# Shaping a nanobody against Rpo5

The starting design is a 116-residue nanobody with no reliably predicted position on its target, the DNA-directed RNA polymerase subunit Rpo5 from Candidatus Aenigmatarchaeota archaeon. Every structure and effect on binding described here comes from computation, not experiment.

Target sequence: MTEKEVNILKHFLVPEHVILSDEEKKELLERLNIKLEQLPKLSHKDAVVKAIDAVERDVIKITRDSPTAGVTTYYRLVIKG

Starting nanobody: EVQLVESGGGLVQAGGSLGLSCSASGLTFSDNVNGWYRQAPGKQREFVARISPKGIIMYADTVKGRFTISRDNAKNTVYLQMNSLKPEDTAVYYCSSIDDDSVEYWGQGTLVTVSS

Predicted structure:
């Protein structure tokens, strides 16, 4: 892939990644009726985690806005590993 | 050896202000995620504020608008300015630093007491 093709993928296909506040994390876990450790995991070494300076035990909200699928939201727990 | 040392704690009246600082040796704060945590008697340690290498800042919801974290890279020092203090802010405040391998470094803590 050329640098131009990588830039297009970065521009159009990269979901938004936001670290949840303490209150947002609490609200999420209550709404889903789960414990923190039950969230799907994301390594602290992941490129996205490093890009936003997230740390272990952060919960990352991932939002993808697709013209065909609409807005899709995921949550991931950052772990060591 | 890595050593983090907090200072600036003390007794202050409700509504007052207090500035904390944390100096490090054996590591470079600008490379790490640096933060402040606090622990009141009988409670678990809770997150207060942090600043990342890229300058991304986060606050606990309970302190937003009253507390400000900053970093002086030349002095290898992290600060916490606490304004509009409440008795509920009474705690031992700990400085932390977390590297890109998730190794955590902690200071010994400094006591902040807010009286009414």
């Amino acid at each position: 892939m050329t640098e131009k093709e990588v830039n297009i993928l970065k521009h159009f296909l990269v979901p938004e990644h936001v670290i949840l506040s303490d209150e947002e994390k609490k609200e999420l876990l209550e709404r889903l009726n789960i414990k923190l450790e039950q969230l799907p995991k994301l390594s602290h070494k992941d490129a996205v985690v490093k890009a936003i300076d997230a740390v272990e035990r952060d919960v990352i909200k991932i939002t993808r806005d697709s013209p065909t699928a609409g807005v899709t939201t995921y949550y991931r727990l950052v772990i060591k590993g | 050896e890595v050593q983090l040392v907090e200072s600036g704690g003390g007794l202050v009246q409700a509504g007052g202000s207090l500035g904390l600082s944390c100096s490090a040796s054996g590591l470079t704060f600008s490379d790490n995620v640096n933060g402040w945590y606090r622990q009141a008697p009988g409670k678990q340690r809770e997150f207060v504020a942090r600043i990342s290498p890229k300058g991304i800042i986060m606050y606990a919801d309970t302190v937003k608008g009253r507390f400000t974290i900053s970093r002086d890279n030349a002095k290898n020092t992290v600060y916490l300015q606490m304004n509009s203090l409440k008795p509920e802010d009474t705690a031992v405040y700990y400085c932390s630093s977390i590297d890109d391998d998730s190794v955590e470094y902690w200071g010994q803590g400094t006591l902040v007491t807010v009286s009414s």

Residues are numbered sequentially along each chain. All changes are in the nanobody's binding loops, CDR1 to CDR3, and each candidate is compared with its parent, the best design so far.

## Across the binding loops

What happens with Val33Leu in CDR1 and Arg50His in CDR2? Predicted binding is weaker. The pair enlarges a hydrophobic side chain and gives up a dependable positive charge, but neither design sits definitely enough for contacts to explain the result.

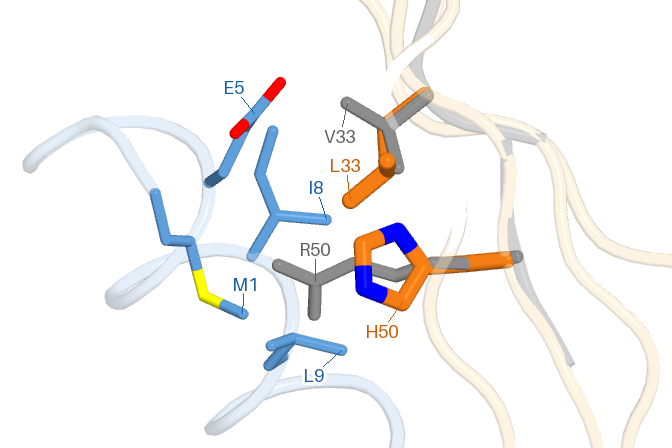
Arg50His and Val33Leu near target Met1, Glu5, Ile8 and Leu9, with the parent laid onto the candidate's pose, old side chains gray, new ones orange and target residues blue. Each close-up shows one of several predicted models, with close polar atoms joined by dashes; a bond that most other predictions lack is treated as absent in the text.

How do Arg50Asp and Pro53Asp in CDR2 fare alongside Ile98Pro and Asp101Asn in CDR3? Computed binding goes down. CDR2 becomes more acidic, while CDR3 loses a charge and gains a backbone constraint. Placement on the target remains uncertain.

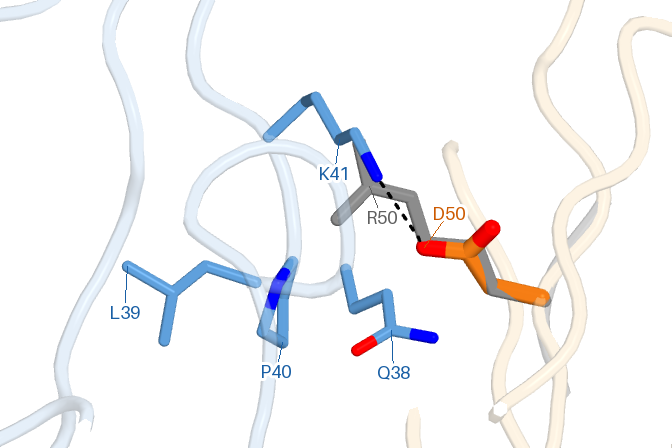
Arg50Asp near target Gln38, Leu39, Pro40 and Lys41, with the parent laid onto the candidate's pose.

What about Pro53Asp with Ile98Leu, Asp101Pro and Ser102Leu? This candidate underperforms in silico. Its CDR3 is more hydrophobic, yet no convincing interface emerges.

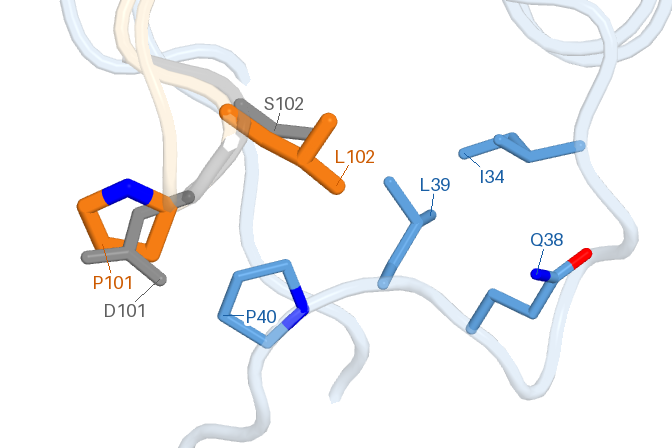
Ser102Leu and Asp101Pro near target Ile34, Gln38, Leu39 and Pro40, with the parent overlaid.

What follows from Arg50Lys, Ser52Arg, Lys54Arg and Ile98Tyr? The set is predicted to impair binding. It adds bulk and positive charge to CDR2 and an aromatic ring to CDR3, none with an identifiable partner.

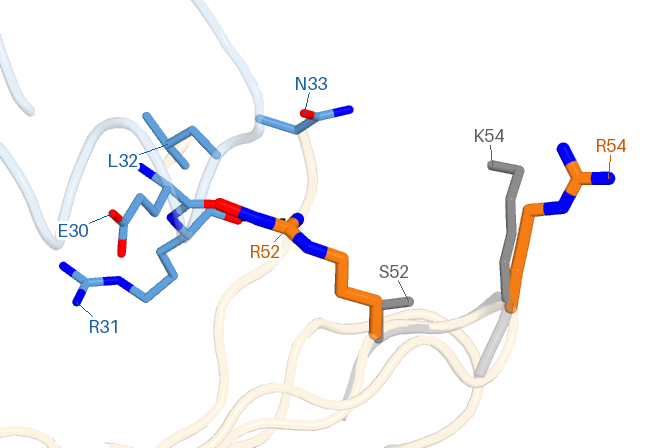
Lys54Arg and Ser52Arg near target Glu30, Arg31, Leu32 and Asn33, with the parent overlaid.

What if only CDR3 changes, through Ile98Thr and Ser102Leu? Predicted binding weakens. The two positions trade hydrophobic and polar character, and no trustworthy contacts show why that matters.

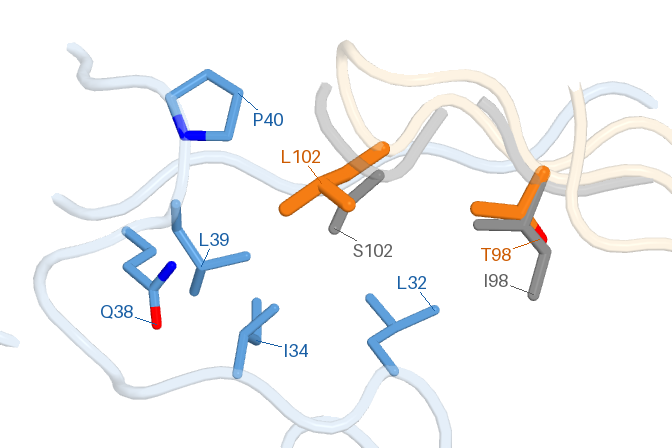
Ser102Leu and Ile98Thr near target Leu32, Ile34, Gln38, Leu39 and Pro40, with the parent overlaid.

## Along CDR2 and its neighbouring loops

How does the design respond to Pro53Leu and Met58Trp? It underperforms the parent in silico. Both changes put larger hydrophobic groups on CDR2 without settling where the nanobody sits.

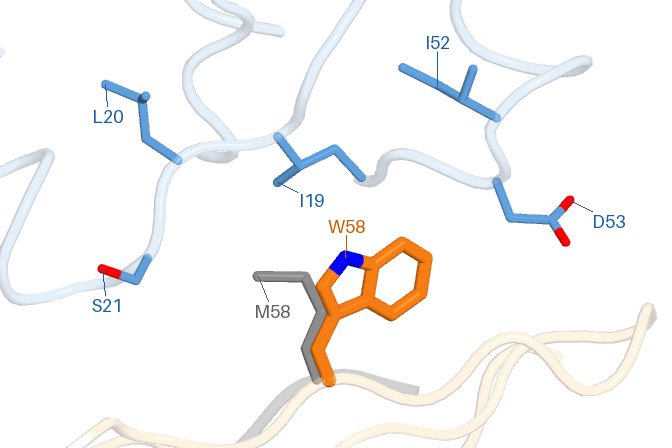
Met58Trp with target Ile19, Leu20, Ser21, Ile52 and Asp53.

What do Lys54Arg and Ser102Gly do together? Computed binding falls. CDR2 keeps its charge and CDR3 gains flexibility, but the pose is too uncertain to suggest a cause.

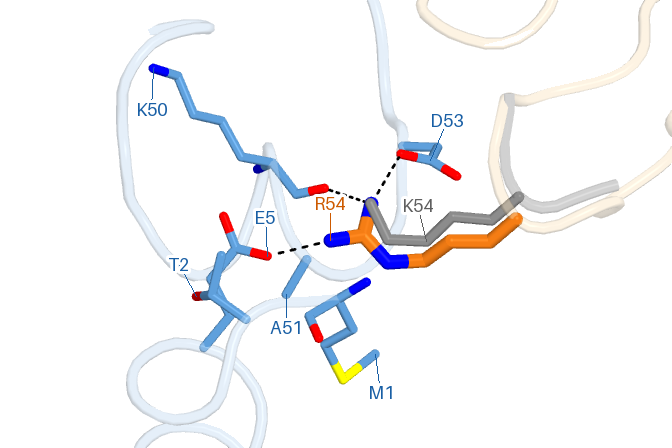
Lys54Arg with target Met1, Thr2, Glu5, Lys50, Ala51 and Asp53.

Where do Val33Ile, Pro53Val, Asp101Ser and Ser102Asn lead? They are predicted to destabilize the complex. All three loops change, again with no dependable contacts, and the starting design remains the parent.

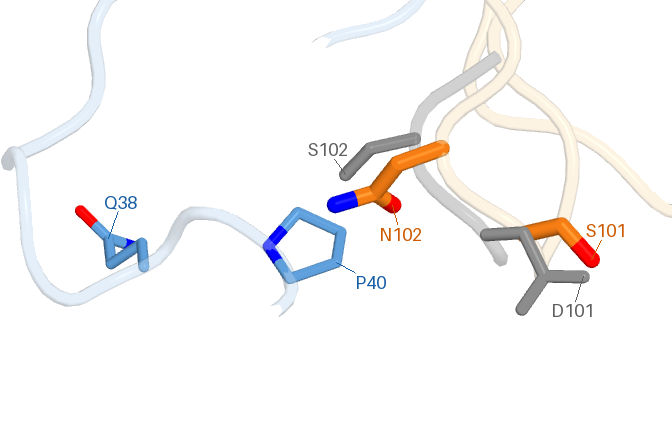
Ser102Asn and Asp101Ser near target Gln38 and Pro40, with the parent overlaid.

What comes of pairing Ser52Gly with Ser102Asn? Predicted binding is far stronger, and this candidate becomes the parent. The nanobody now takes a defined position. In CDR3, Asn102 rests against target His44, Val55 and Lys80, hydrogen-bonds to the backbone of target Glu56, and uses its own backbone to bond to Lys80.

In CDR2, Gly52 only grazes target Asp53, while the backbone of nanobody residues 54 to 56 hydrogen-bonds to that aspartate. Glycine has no side chain and allows unusual backbone angles, so it may let the loop close around Asp53. This candidate alone cannot divide the credit between the two changes.

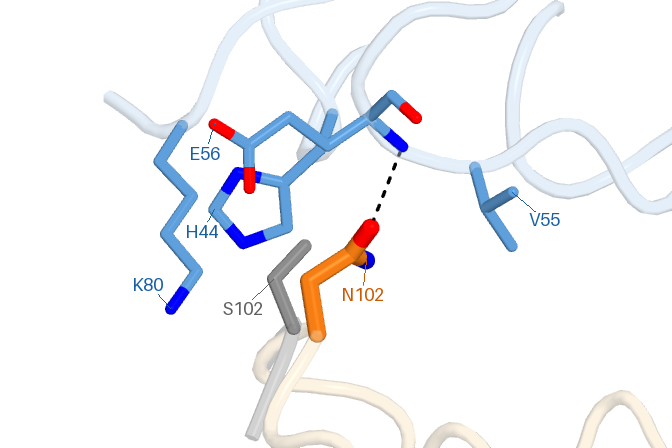
Ser102Asn with target His44, Val55, Glu56 and Lys80.

## Around target Asp53 and Val55

What does Val33Ile do by itself? Computed binding goes down. In CDR1, Val33 lies against target Val55, and the larger isoleucine reaches target Asp53 as well. However, nanobody Arg50 loses its hydrogen bond to the Asp53 backbone, and nanobody Pro53 loses its packing there.

Elsewhere, nanobody Asp61 gains a hydrogen bond to target Ser21, and Asn102 shifts its bond from the backbone of target Glu56 to the side chain. The extra carbon plausibly crowds CDR2's fit around Asp53, so valine stays.

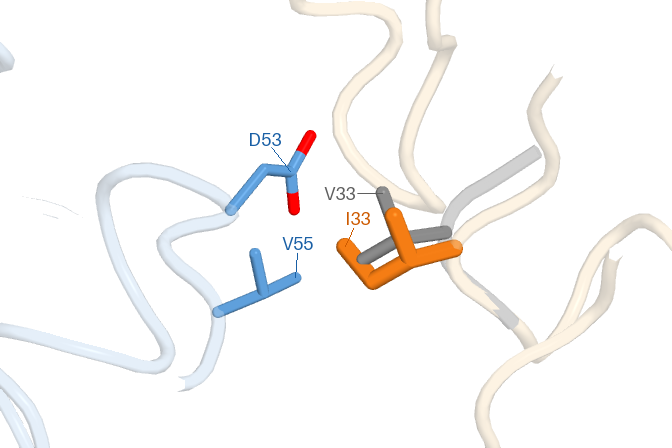
Val33Ile with target Asp53 and Val55.

How does Lys54Ser in CDR2 compare? Predicted binding is essentially unchanged. Lysine lies along target Ala51 and Asp53, whereas the short, polar serine exchanges that packing for another hydrogen bond to Asp53. Both make the backbone bond to Asp53. Nanobody Val33 also gains contact with Asp53, while nanobody Asp100 loses its backbone bond to target Lys50. Gains and losses appear to cancel, and the parent keeps Lys54.

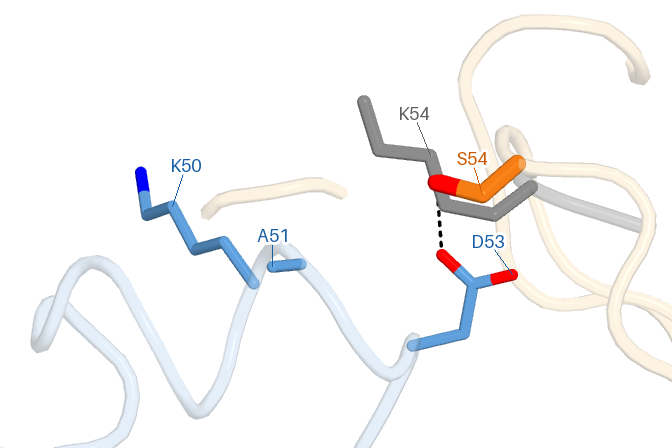
Lys54Ser with target Lys50, Ala51 and Asp53.

What happens when Asn102Ser restores the original CDR3 residue? Computed binding goes up, and the change is carried forward. Serine still packs against target His44 and Lys80, though it gives up the Val55 contact and the backbone bond to Lys80. It hydrogen-bonds to the side chain of target Glu56 instead of its backbone, and a small hydroxyl may suit that carboxylate well. The backbone bond from nanobody Asp100 also moves from target Lys50 to His44.

The new parent differs from the start only by Ser52Gly, so that change alone is enough for the large predicted gain.

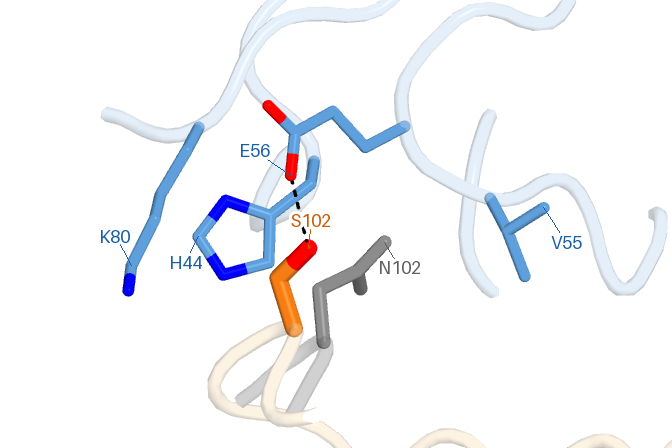
Asn102Ser with target His44, Val55, Glu56 and Lys80.

What is the effect of Arg50Lys, Pro53Leu, Ile98Leu and Asp101Pro? Predicted binding is far weaker, and the nanobody no longer has a clear position. In the parent, Arg50 forms a salt bridge with target Asp58 and a hydrogen bond to the backbone of target Asp53. Nanobody Pro53 presses against that same Asp53, Ile98 meets target Val55, and Asp101 just brushes target His44 and Lys80.

Lysine keeps the charge but may not span two partners as arginine's broad guanidinium group does. Removing one proline and adding another could also reshape both loops. No single change can be blamed.

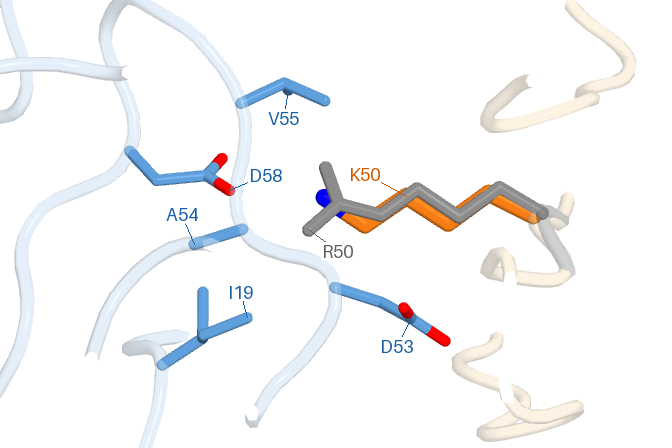
Arg50Lys near target Ile19, Asp53, Ala54, Val55 and Asp58, with the candidate laid onto the parent's pose.

How do Asn34Asp, Gly55His, Ile56Val and Val103Thr fare together? The candidate outperforms the parent in silico, and all four changes are kept. In CDR2, His55 preserves glycine's backbone bond to target Asp53. The smaller Val56, like isoleucine, packs against target Ile52 and Asp53 and bonds to Asp53 through its backbone.

Positions 34 in CDR1 and 103 in CDR3 have no lasting contact with the target before or after. The one new contact is between nanobody Val33 and target Asp53. The loops may settle more snugly, but the contacts do not reveal which change is responsible.

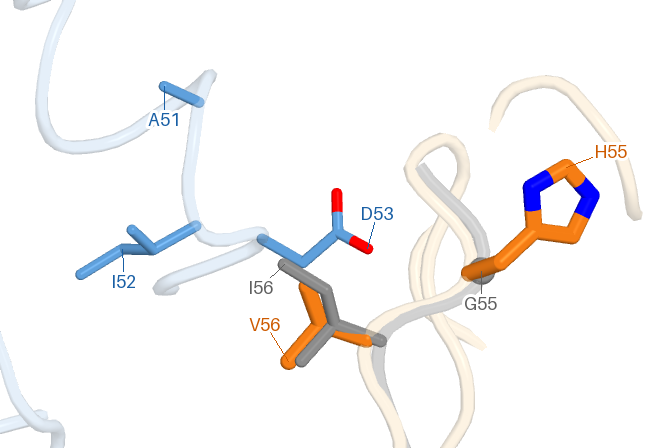
Ile56Val and Gly55His with target Ala51, Ile52 and Asp53.

## CDR3 beside target His44

What if Asp100Thr and Asp101Asn remove two negative charges from CDR3? The pair is predicted to impair binding. Position 100 retains its backbone bond to target His44, and position 101 still only skims His44 and Lys80. Farther away, nanobody Asp61 comes close to target Glu23. Repulsion between those acids may contribute, as may reduced attraction to the target's nearby lysines.

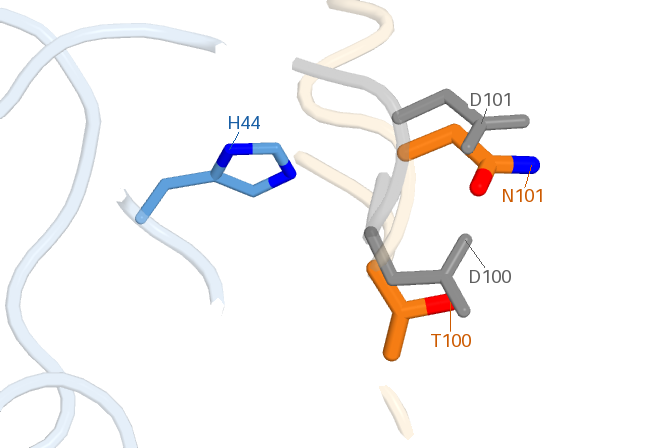
Asp100Thr and Asp101Asn with target His44.

And Asp100Val alone? Computed binding drops. The backbone bond to target His44 survives, but nanobody Lys54 loses its packing against target Ala51. Valine and threonine are both uncharged and branch next to the backbone, so aspartate's charge or shape may matter here. The local contacts do not settle the question.

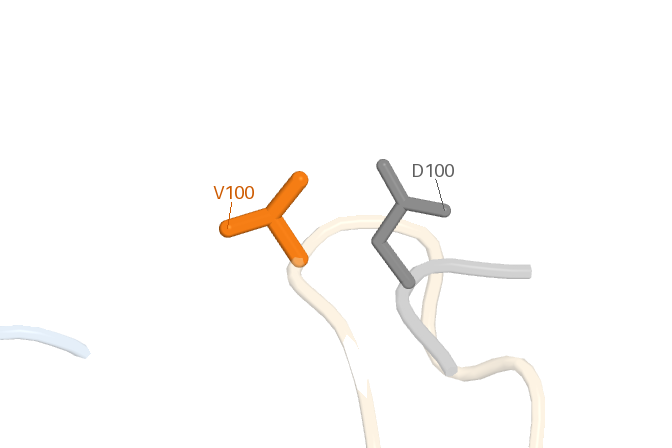
Asp100Val, with no target residue close enough to be drawn.

## The whole interface

The best design overall carries Asn34Asp, Ser52Gly, Gly55His, Ile56Val and Val103Thr. Its predicted binding is far stronger than the starting design's, and its interface is modelled with moderate confidence.

Final nanobody: EVQLVESGGGLVQAGGSLGLSCSASGLTFSDNVDGWYRQAPGKQREFVARIGPKHVIMYADTVKGRFTISRDNAKNTVYLQMNSLKPEDTAVYYCSSIDDDSTEYWGQGTLVTVSS

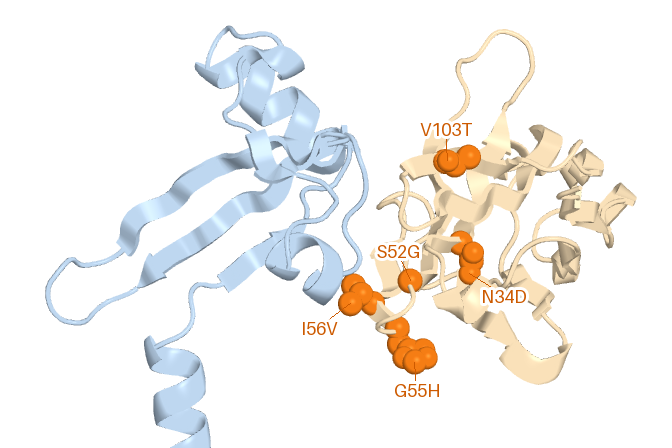
The final complex, with the target pale blue, the nanobody pale orange and side chains that differ from the start as orange spheres.

The predictions favor a CDR2 that wraps around target Asp53, with glycine at nanobody position 52 as the clearest preference. Positions 54 to 56 supply backbone hydrogen bonds and tolerate some side-chain variety. The best model also keeps Arg50 paired with target Asp58 and Pro53 against target Asp53, although neither is tested alone.

Around this centre, hydrophobic side chains meet hydrophobic partners: nanobody Val33 and Ile98 on target Val55, Val56 on target Ile52, and Met58 on target Ile19. In CDR3, the predictions prefer aspartate at 100 beside target His44 and a small serine at 102 bonding to target Glu56. They disfavor enlarging Val33 to isoleucine, putting an uncharged, branched residue at 100, and replacing Arg50, Pro53, Ile98 and Asp101 together.